# Stepwise mutation of a minibinder against a NUDIX domain protein

The target was a NUDIX domain-containing protein from an Acidimicrobiales bacterium.

Target sequence: MPELCVSAIVVDDERLLLVRRGRGRAQGTWSLPGGRVADGETLAEAVVRELAEETGVEGVCGRLVGLVELVDDGPHQVVLAHEVSLLEATEPEPGDDAAEARWVPLADVVDLQLAPGLAELLHDHEVISTIA

Starting binder sequence: EKVYFIIDLDDFESIKEFLEFFIEYTDNEELKKELRKALKKGINSEDILVEALKVLMEFEEKDNDALIRYVVEIFIEFFKENGYDDAIEEVKSQ

Folding the sequences together gives this model.
Amino acid sequence: MPELCVSAIVVDDERLLLVRRGRGRAQGTWSLPGGRVADGETLAEAVVRELAEETGVEGVCGRLVGLVELVDDGPHQVVLAHEVSLLEATEPEPGDDAAEARWVPLADVVDLQLAPGLAELLHDHEVISTIA
Amino acid sequence: EKVYFIIDLDDFESIKEFLEFFIEYTDNEELKKELRKALKKGINSEDILVEALKVLMEFEEKDNDALIRYVVEIFIEFFKENGYDDAIEEVKSQ
Repeated sequence: MPELCVSAIVVDDERLLLVRRGRGRAQGTWSLPGGRVADGETLAEAVVRELAEETGVEGVCGRLVGLVELVDDGPHQVVLAHEVSLLEATEPEPGDDAAEARWVPLADVVDLQLAPGLAELLHDHEVISTIA
Repeated sequence: EKVYFIIDLDDFESIKEFLEFFIEYTDNEELKKELRKALKKGINSEDILVEALKVLMEFEEKDNDALIRYVVEIFIEFFKENGYDDAIEEVKSQ
């Protein structure tokens, strides 16, 4: 049975909120804020919680826009990507296990090394207009 | 090696694939059986989703399950976004 996860698509002023996961070496990919759904919370609650924990950003969970299934060497996970409306424009602060959190201009997202499948999801949902 | 696939929920085939995923994901055996019937009996894609929504709403009310409620909300939002508001009203009027 796959582990249920969520992620947050937060766009403000033509910028996308992204996090880079920390590693022992200076290599990392950029991904959406997100994580596992905890016992006793709804999926919408998990989206808002993970967003705040990883970035310090507060938002309101919107609609589900996509699903990514991760079936490789790591845990089998299903990640449900949600639109999130920003409550207050703030500078992000990376959480405990994120190396970096950043507002990235939409035009520049294609220049980043994104997690597998993320560029396609963002393009198909019209968040970005180009796939690198 | 990581293997990813993406289900984009902007069209009918994508939401149907999500339904098929949910059918395998849930451990509610009665719900699985009823949703599989809906998939099998639909004449076209819209009919399948309408029948699936009816089943989901029945189980949401019966079991008070937050995950089922979440799936119901996804279907309702899909119907609103794609102009199937009349189908939503039909299901709710039961």

All structures and binding effects here were predicted by computation, and experiments might show something different.

1. The first step changed the binder's I to A at position 6 (strand), L to H at 9 (loop) and Y to P at 25 (first helix). The starting design had no reliable placement on the target, so its contacts were unknown. For these mutations, predicted binding was lower, and the start remained the working design. Proline may have disturbed the helix.

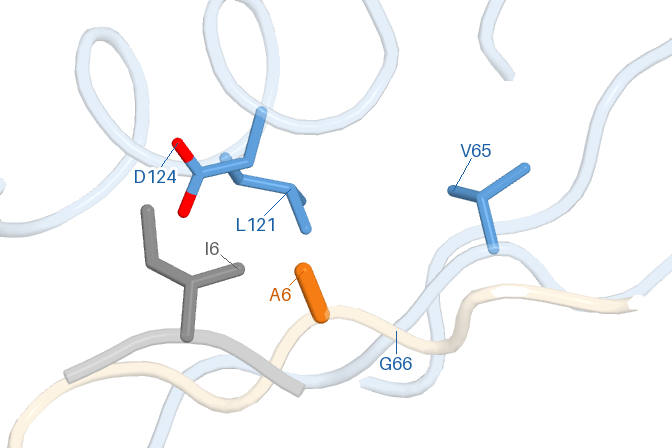
I to A at position 6 near target V65, L121 and D124, with the old binder overlaid on the new pose (old side chain gray, new orange, target residues blue). Here and below, any dashes link polar atoms that lie close in one sampled model; the description keeps to bonds found in a majority of the models.

2. The binder received E to D at position 1 (loop), I to V at 6 and Y to Q at 25. Introducing them decreased its predicted affinity, and no dependable contacts showed why.

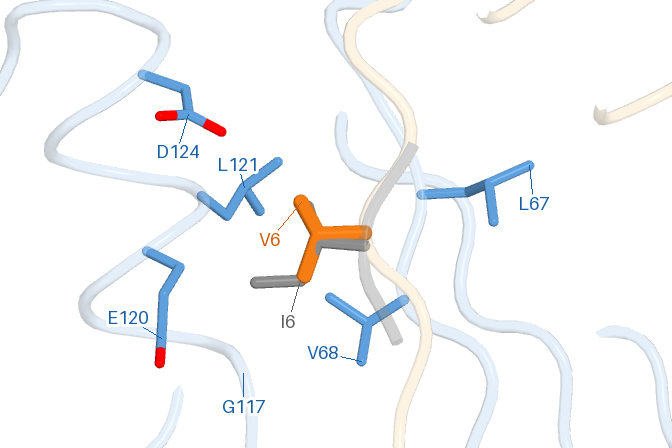
I to V at position 6, with target V68, G117, E120 and L121.

3. Next came F to Y at position 5 (strand) and L to A at 67 (fourth helix). Next to the working design, this variant was predicted to bind worse. Its placement was still uncertain.

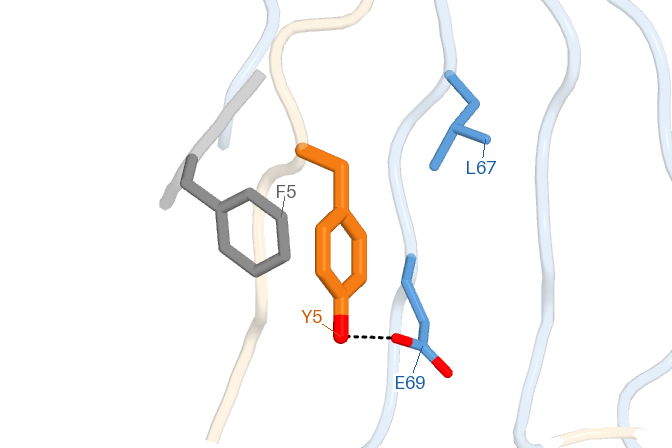
F to Y at position 5, overlaid beside target L67 and E69.

4. This step combined E to K at position 1, I to L at 6 and L to M at 67. For this set, computed binding was lower, again without contacts to interpret.

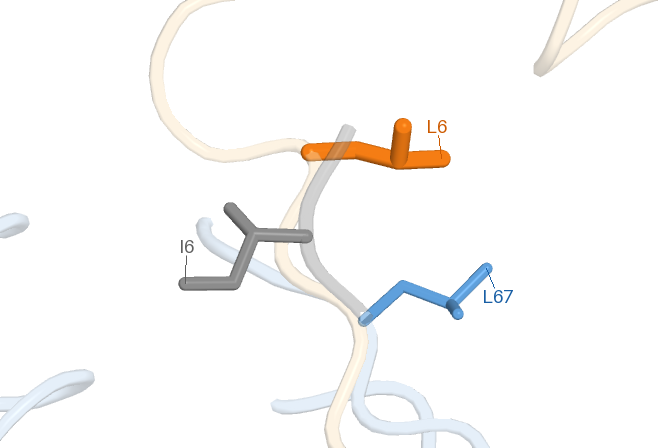
I to L at position 6, overlaid beside target L67.

5. E to D at position 77 shortened an acidic side chain on the fourth helix. Introducing it decreased predicted affinity for no evident reason, and the starting sequence stayed in place.

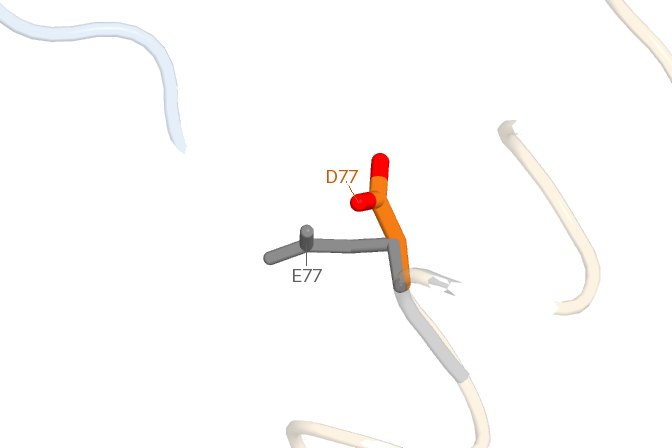
E to D at position 77, overlaid, with no target residue near enough to draw.

6. D to M at position 8 replaced a charge on the strand with a flexible, nonpolar side chain. Next to the working design, the variant was predicted to bind far better, and it was kept. The binder now had a well-defined placement, with M8 against target helix residues L121, D124 and H125. Methionine probably covered the leucine while removing repulsion from D124.

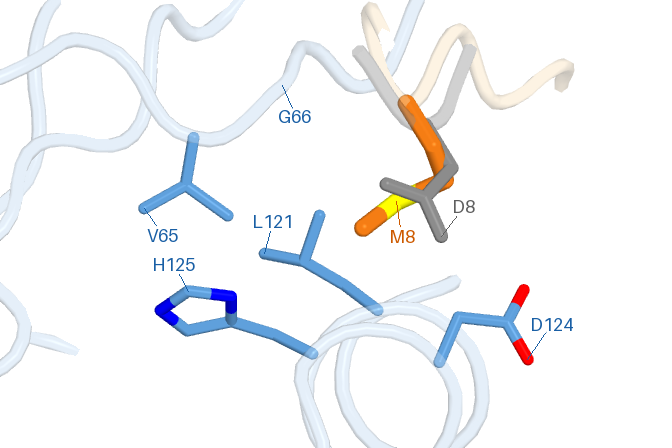
D to M at position 8, with target L121, D124 and H125.

7. The mutations were E to S at position 1, V to K at 3 and E to Q at 81. Binder E1 had no lasting contact, V3 shared a backbone hydrogen bond with target V71 and touched D72, and E81 grazed target R63. For the trio, predicted binding was higher, and all were carried forward. K3 kept valine's contacts, while Q81 rested on target R63 and L64 and hydrogen-bonded to the L64 backbone. Binder L9 and Y25 gained hydrogen bonds to target V65 and E69, respectively, though Y70 lost one to target H82. The new bonds may have helped, but no mutation was isolated.

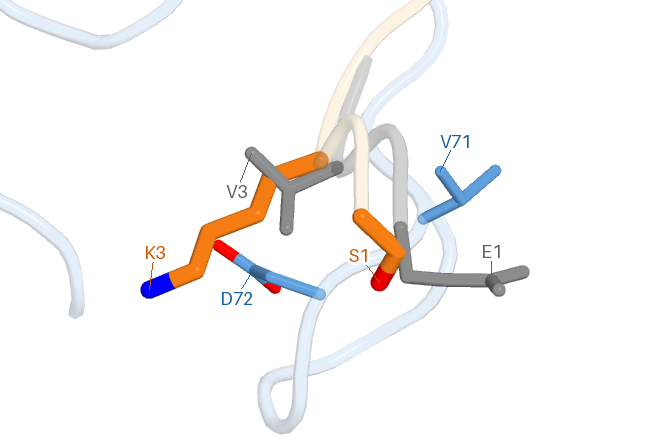
V to K at position 3 and E to S at 1, with target V71 and D72.

8. K to N at position 2 accompanied Y to R at 70. Binder K2 had brushed target V71, while Y70 lay against target L4, V37 and L43 and hydrogen-bonded to the E41 backbone. Introducing the pair decreased predicted affinity. Arginine bonded to the target backbone at A38 and E41 but left V37 and L43, suggesting that polar bonds could not replace the ring's packing.

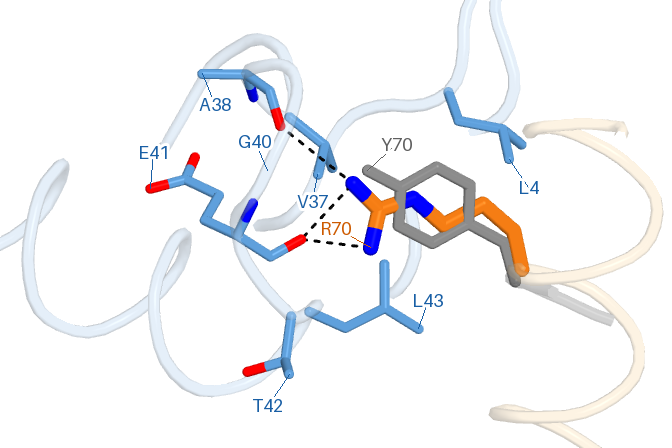
Y to R at position 70, with target L4, V37, A38, E41 and L43.

9. K to N at position 2, beside target V71, was then tried alone. The variant was predicted to bind about as well as the working design and was not adopted. Asparagine only skimmed target V71 and D72, which pointed to position 70 as the likelier cause of the previous loss.

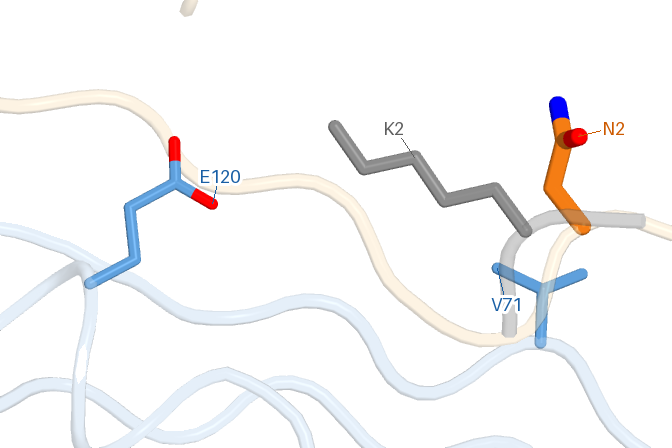
K to N at position 2, with target V71 and E120.

10. This step made K to Y at position 3, Y to S at 4 and M to W at 8. Binder K3 had met target V71 and D72, Y4 had touched target P116 and G117 and hydrogen-bonded to E120, and M8 had covered target L121. For these mutations, predicted binding was far lower. The binder could no longer be placed reliably, perhaps because serine was too small or tryptophan too bulky.

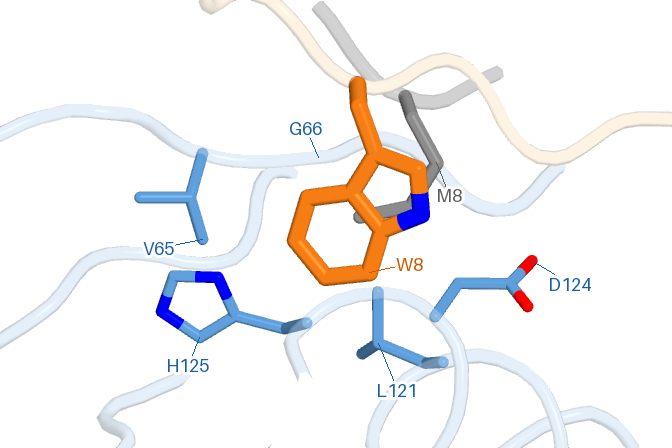
M to W at position 8, with target L121, D124 and H125.

11. I to V at position 6 was paired with E to M at 77. Binder I6 had touched target V68, G117, E120 and L121, whereas E77 had no stable partner. Introducing both increased predicted affinity, giving a new working design. V6 kept all those contacts except V68, and M77 reached target L64 and H82. Added nonpolar packing was a plausible cause, though valine's share could not be separated.

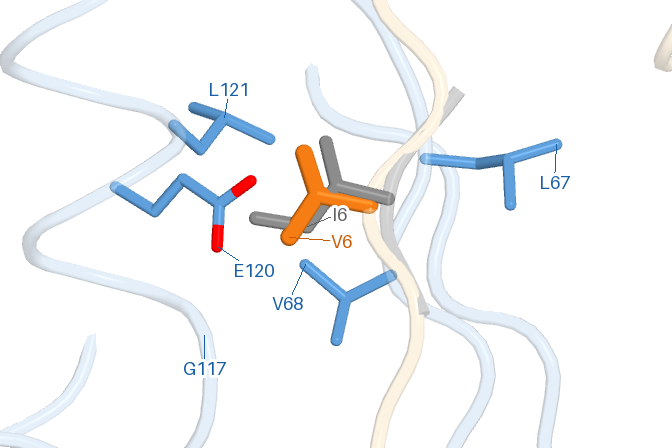
I to V at position 6, with target V68, G117, E120 and L121.

12. The binder received K to Q at position 3, M to S at 8 and Y to P at 70, whose old residues contacted the target around V71, L121 and L43, respectively. Next to the working design, this variant was predicted to bind far worse. The binder shifted: S8 hydrogen-bonded to target D124 but lost L121 and H125, and P70 touched only target L4 and L80. Lost packing and a proline-strained helix probably contributed.

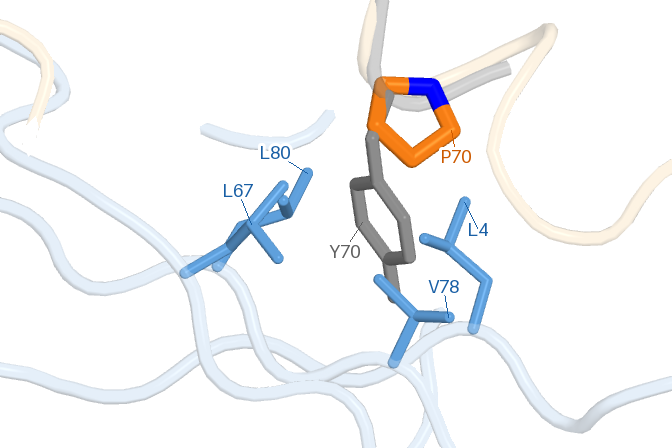
Y to P at position 70, overlaid beside target L4, L67, V78 and L80.

13. K to N at position 2 came with I to A at 48 and Y to F at 70. Binder I48, in the third helix, had no steady contact with the target, while Y70 bonded to the target's E41 backbone. For this combination, computed binding was lower. F70 still touched target L4, V37 and L43 but lacked that bond. The missing hydroxyl may have mattered, although alanine could also have loosened the binder's fold.

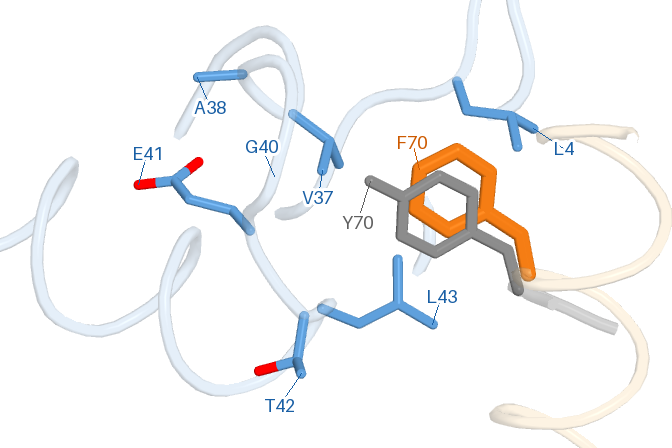
Y to F at position 70, with target L4, V37, E41 and L43.

14. K to N at position 2 and Y to F at 70 were next joined by F to L at 5. Binder F5 had lain against target E69 and V71, with a backbone bond to E69. Introducing the three decreased predicted affinity. L5 kept only the backbone bond, and F70 reached target V78 and L80 but again made no bond to E41. Losing either the ring at 5 or the hydroxyl at 70 could have been responsible.

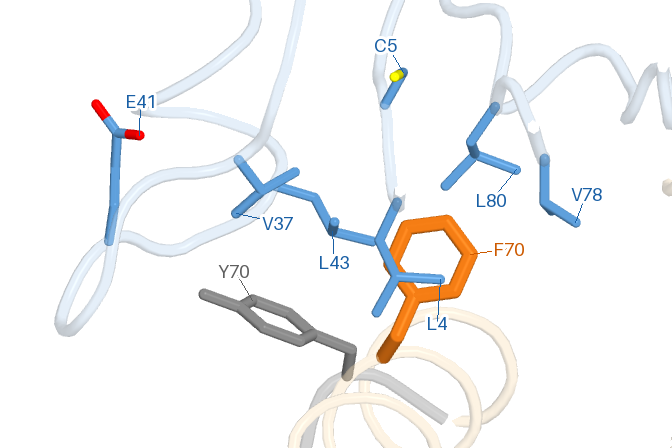
Y to F at position 70, with target L4, L43, V78 and L80.

15. The mutations were K to Y at position 3, M to D at 8 and L to F at 67. Binder K3 had backbone bonds to target V71 and D72, M8 sat on the target helix, and binder L67 touched target M1. Against the working design, the variant was predicted to bind far worse. Y3 lost the D72 bond and F67 still touched M1, while D8 left the helix and merely grazed target V65. Consistent with step 6, aspartate probably suited this site poorly.

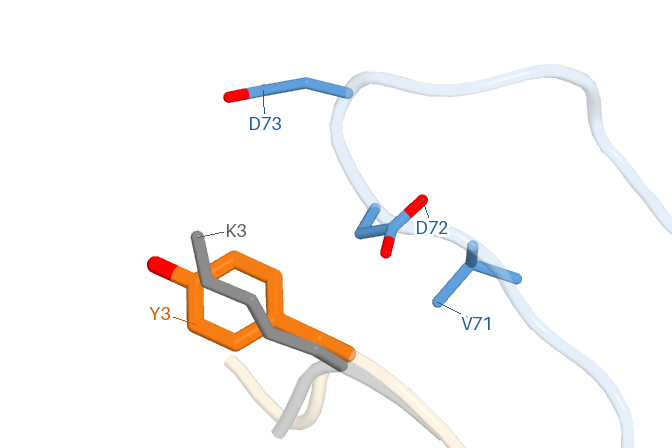
K to Y at position 3, with target V71, D72 and D73.

16. This step made Y to R at position 4, E to A at 73 and Q to S at 81. Binder Y4 had rested on target P116 and G117, E73 had hydrogen-bonded to the target backbone at L43 and A44, and Q81 had done so at L64. For this set, predicted binding was far lower. No trustworthy placement remained, possibly because several anchors were removed together.

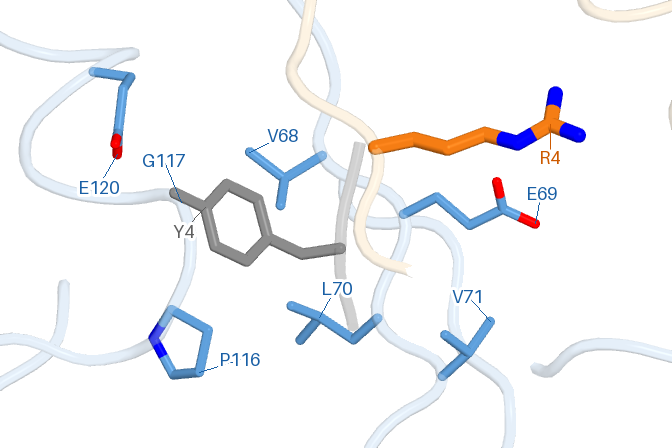
Y to R at position 4, with target P116, G117 and E120.

17. F to W at position 5, I to L at 7 and L to F at 9 altered residues that paired with the target backbone at E69, L67 and V65, respectively. Binder L9 also touched target L64 and G66. Introducing them increased predicted affinity, and they were kept. Those backbone bonds survived, W5 reached target L67, and F9 added packing against target V65, L67 and L80. The larger rings probably covered this nonpolar surface more fully, though no single mutation could be credited.

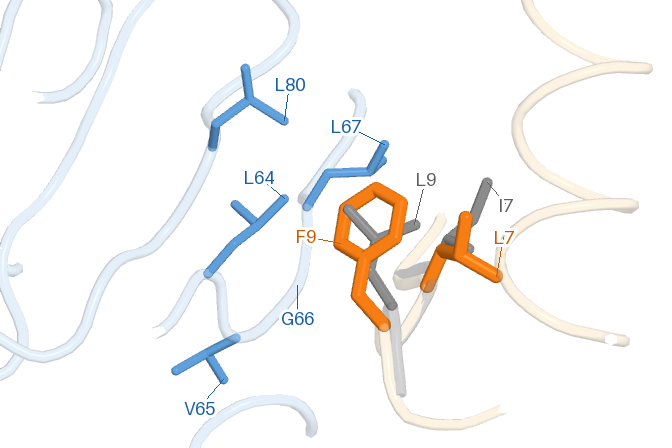
L to F at position 9 and I to L at 7, with target L64, V65, G66, L67 and L80.

The design from step 17 was the best overall and was predicted to bind far better than the start. It carried the mutations of steps 6, 7, 11 and 17.

Final binder sequence: SKKYWVLMFDDFESIKEFLEFFIEYTDNEELKKELRKALKKGINSEDILVEALKVLMEFEEKDNDALIRYVVEIFIMFFKQNGYDDAIEEVKSQ

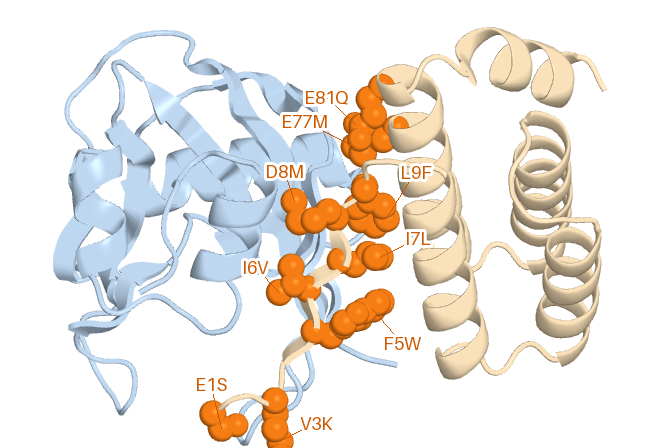
The final complex, with the target pale blue, the binder pale orange and side chains that differ from the start as orange spheres.

The predictions favored a binder whose backbone at positions 3, 5, 7 and 9 paired with target V71, E69, L67 and V65. The clearest side-chain preference was for a flexible, nonpolar methionine at 8, against target L121, D124 and H125. Other preferences rested on combined mutations: large nonpolar residues at 5, 7 and 9 around target L67, tyrosine at 4 on target P116, and a compact valine at 6 beside target G117.

On the binder's fourth helix, the predictions favored tyrosine at 70 for both ring packing and a hydrogen bond, methionine at 77 against target L64 and H82, and polar side chains at 73 and 81 long enough to reach the target backbone. They disfavored aspartate at 8, as well as combinations that put serine or tryptophan there, replaced binder Y4 or Y70, or shortened residues 73 and 81.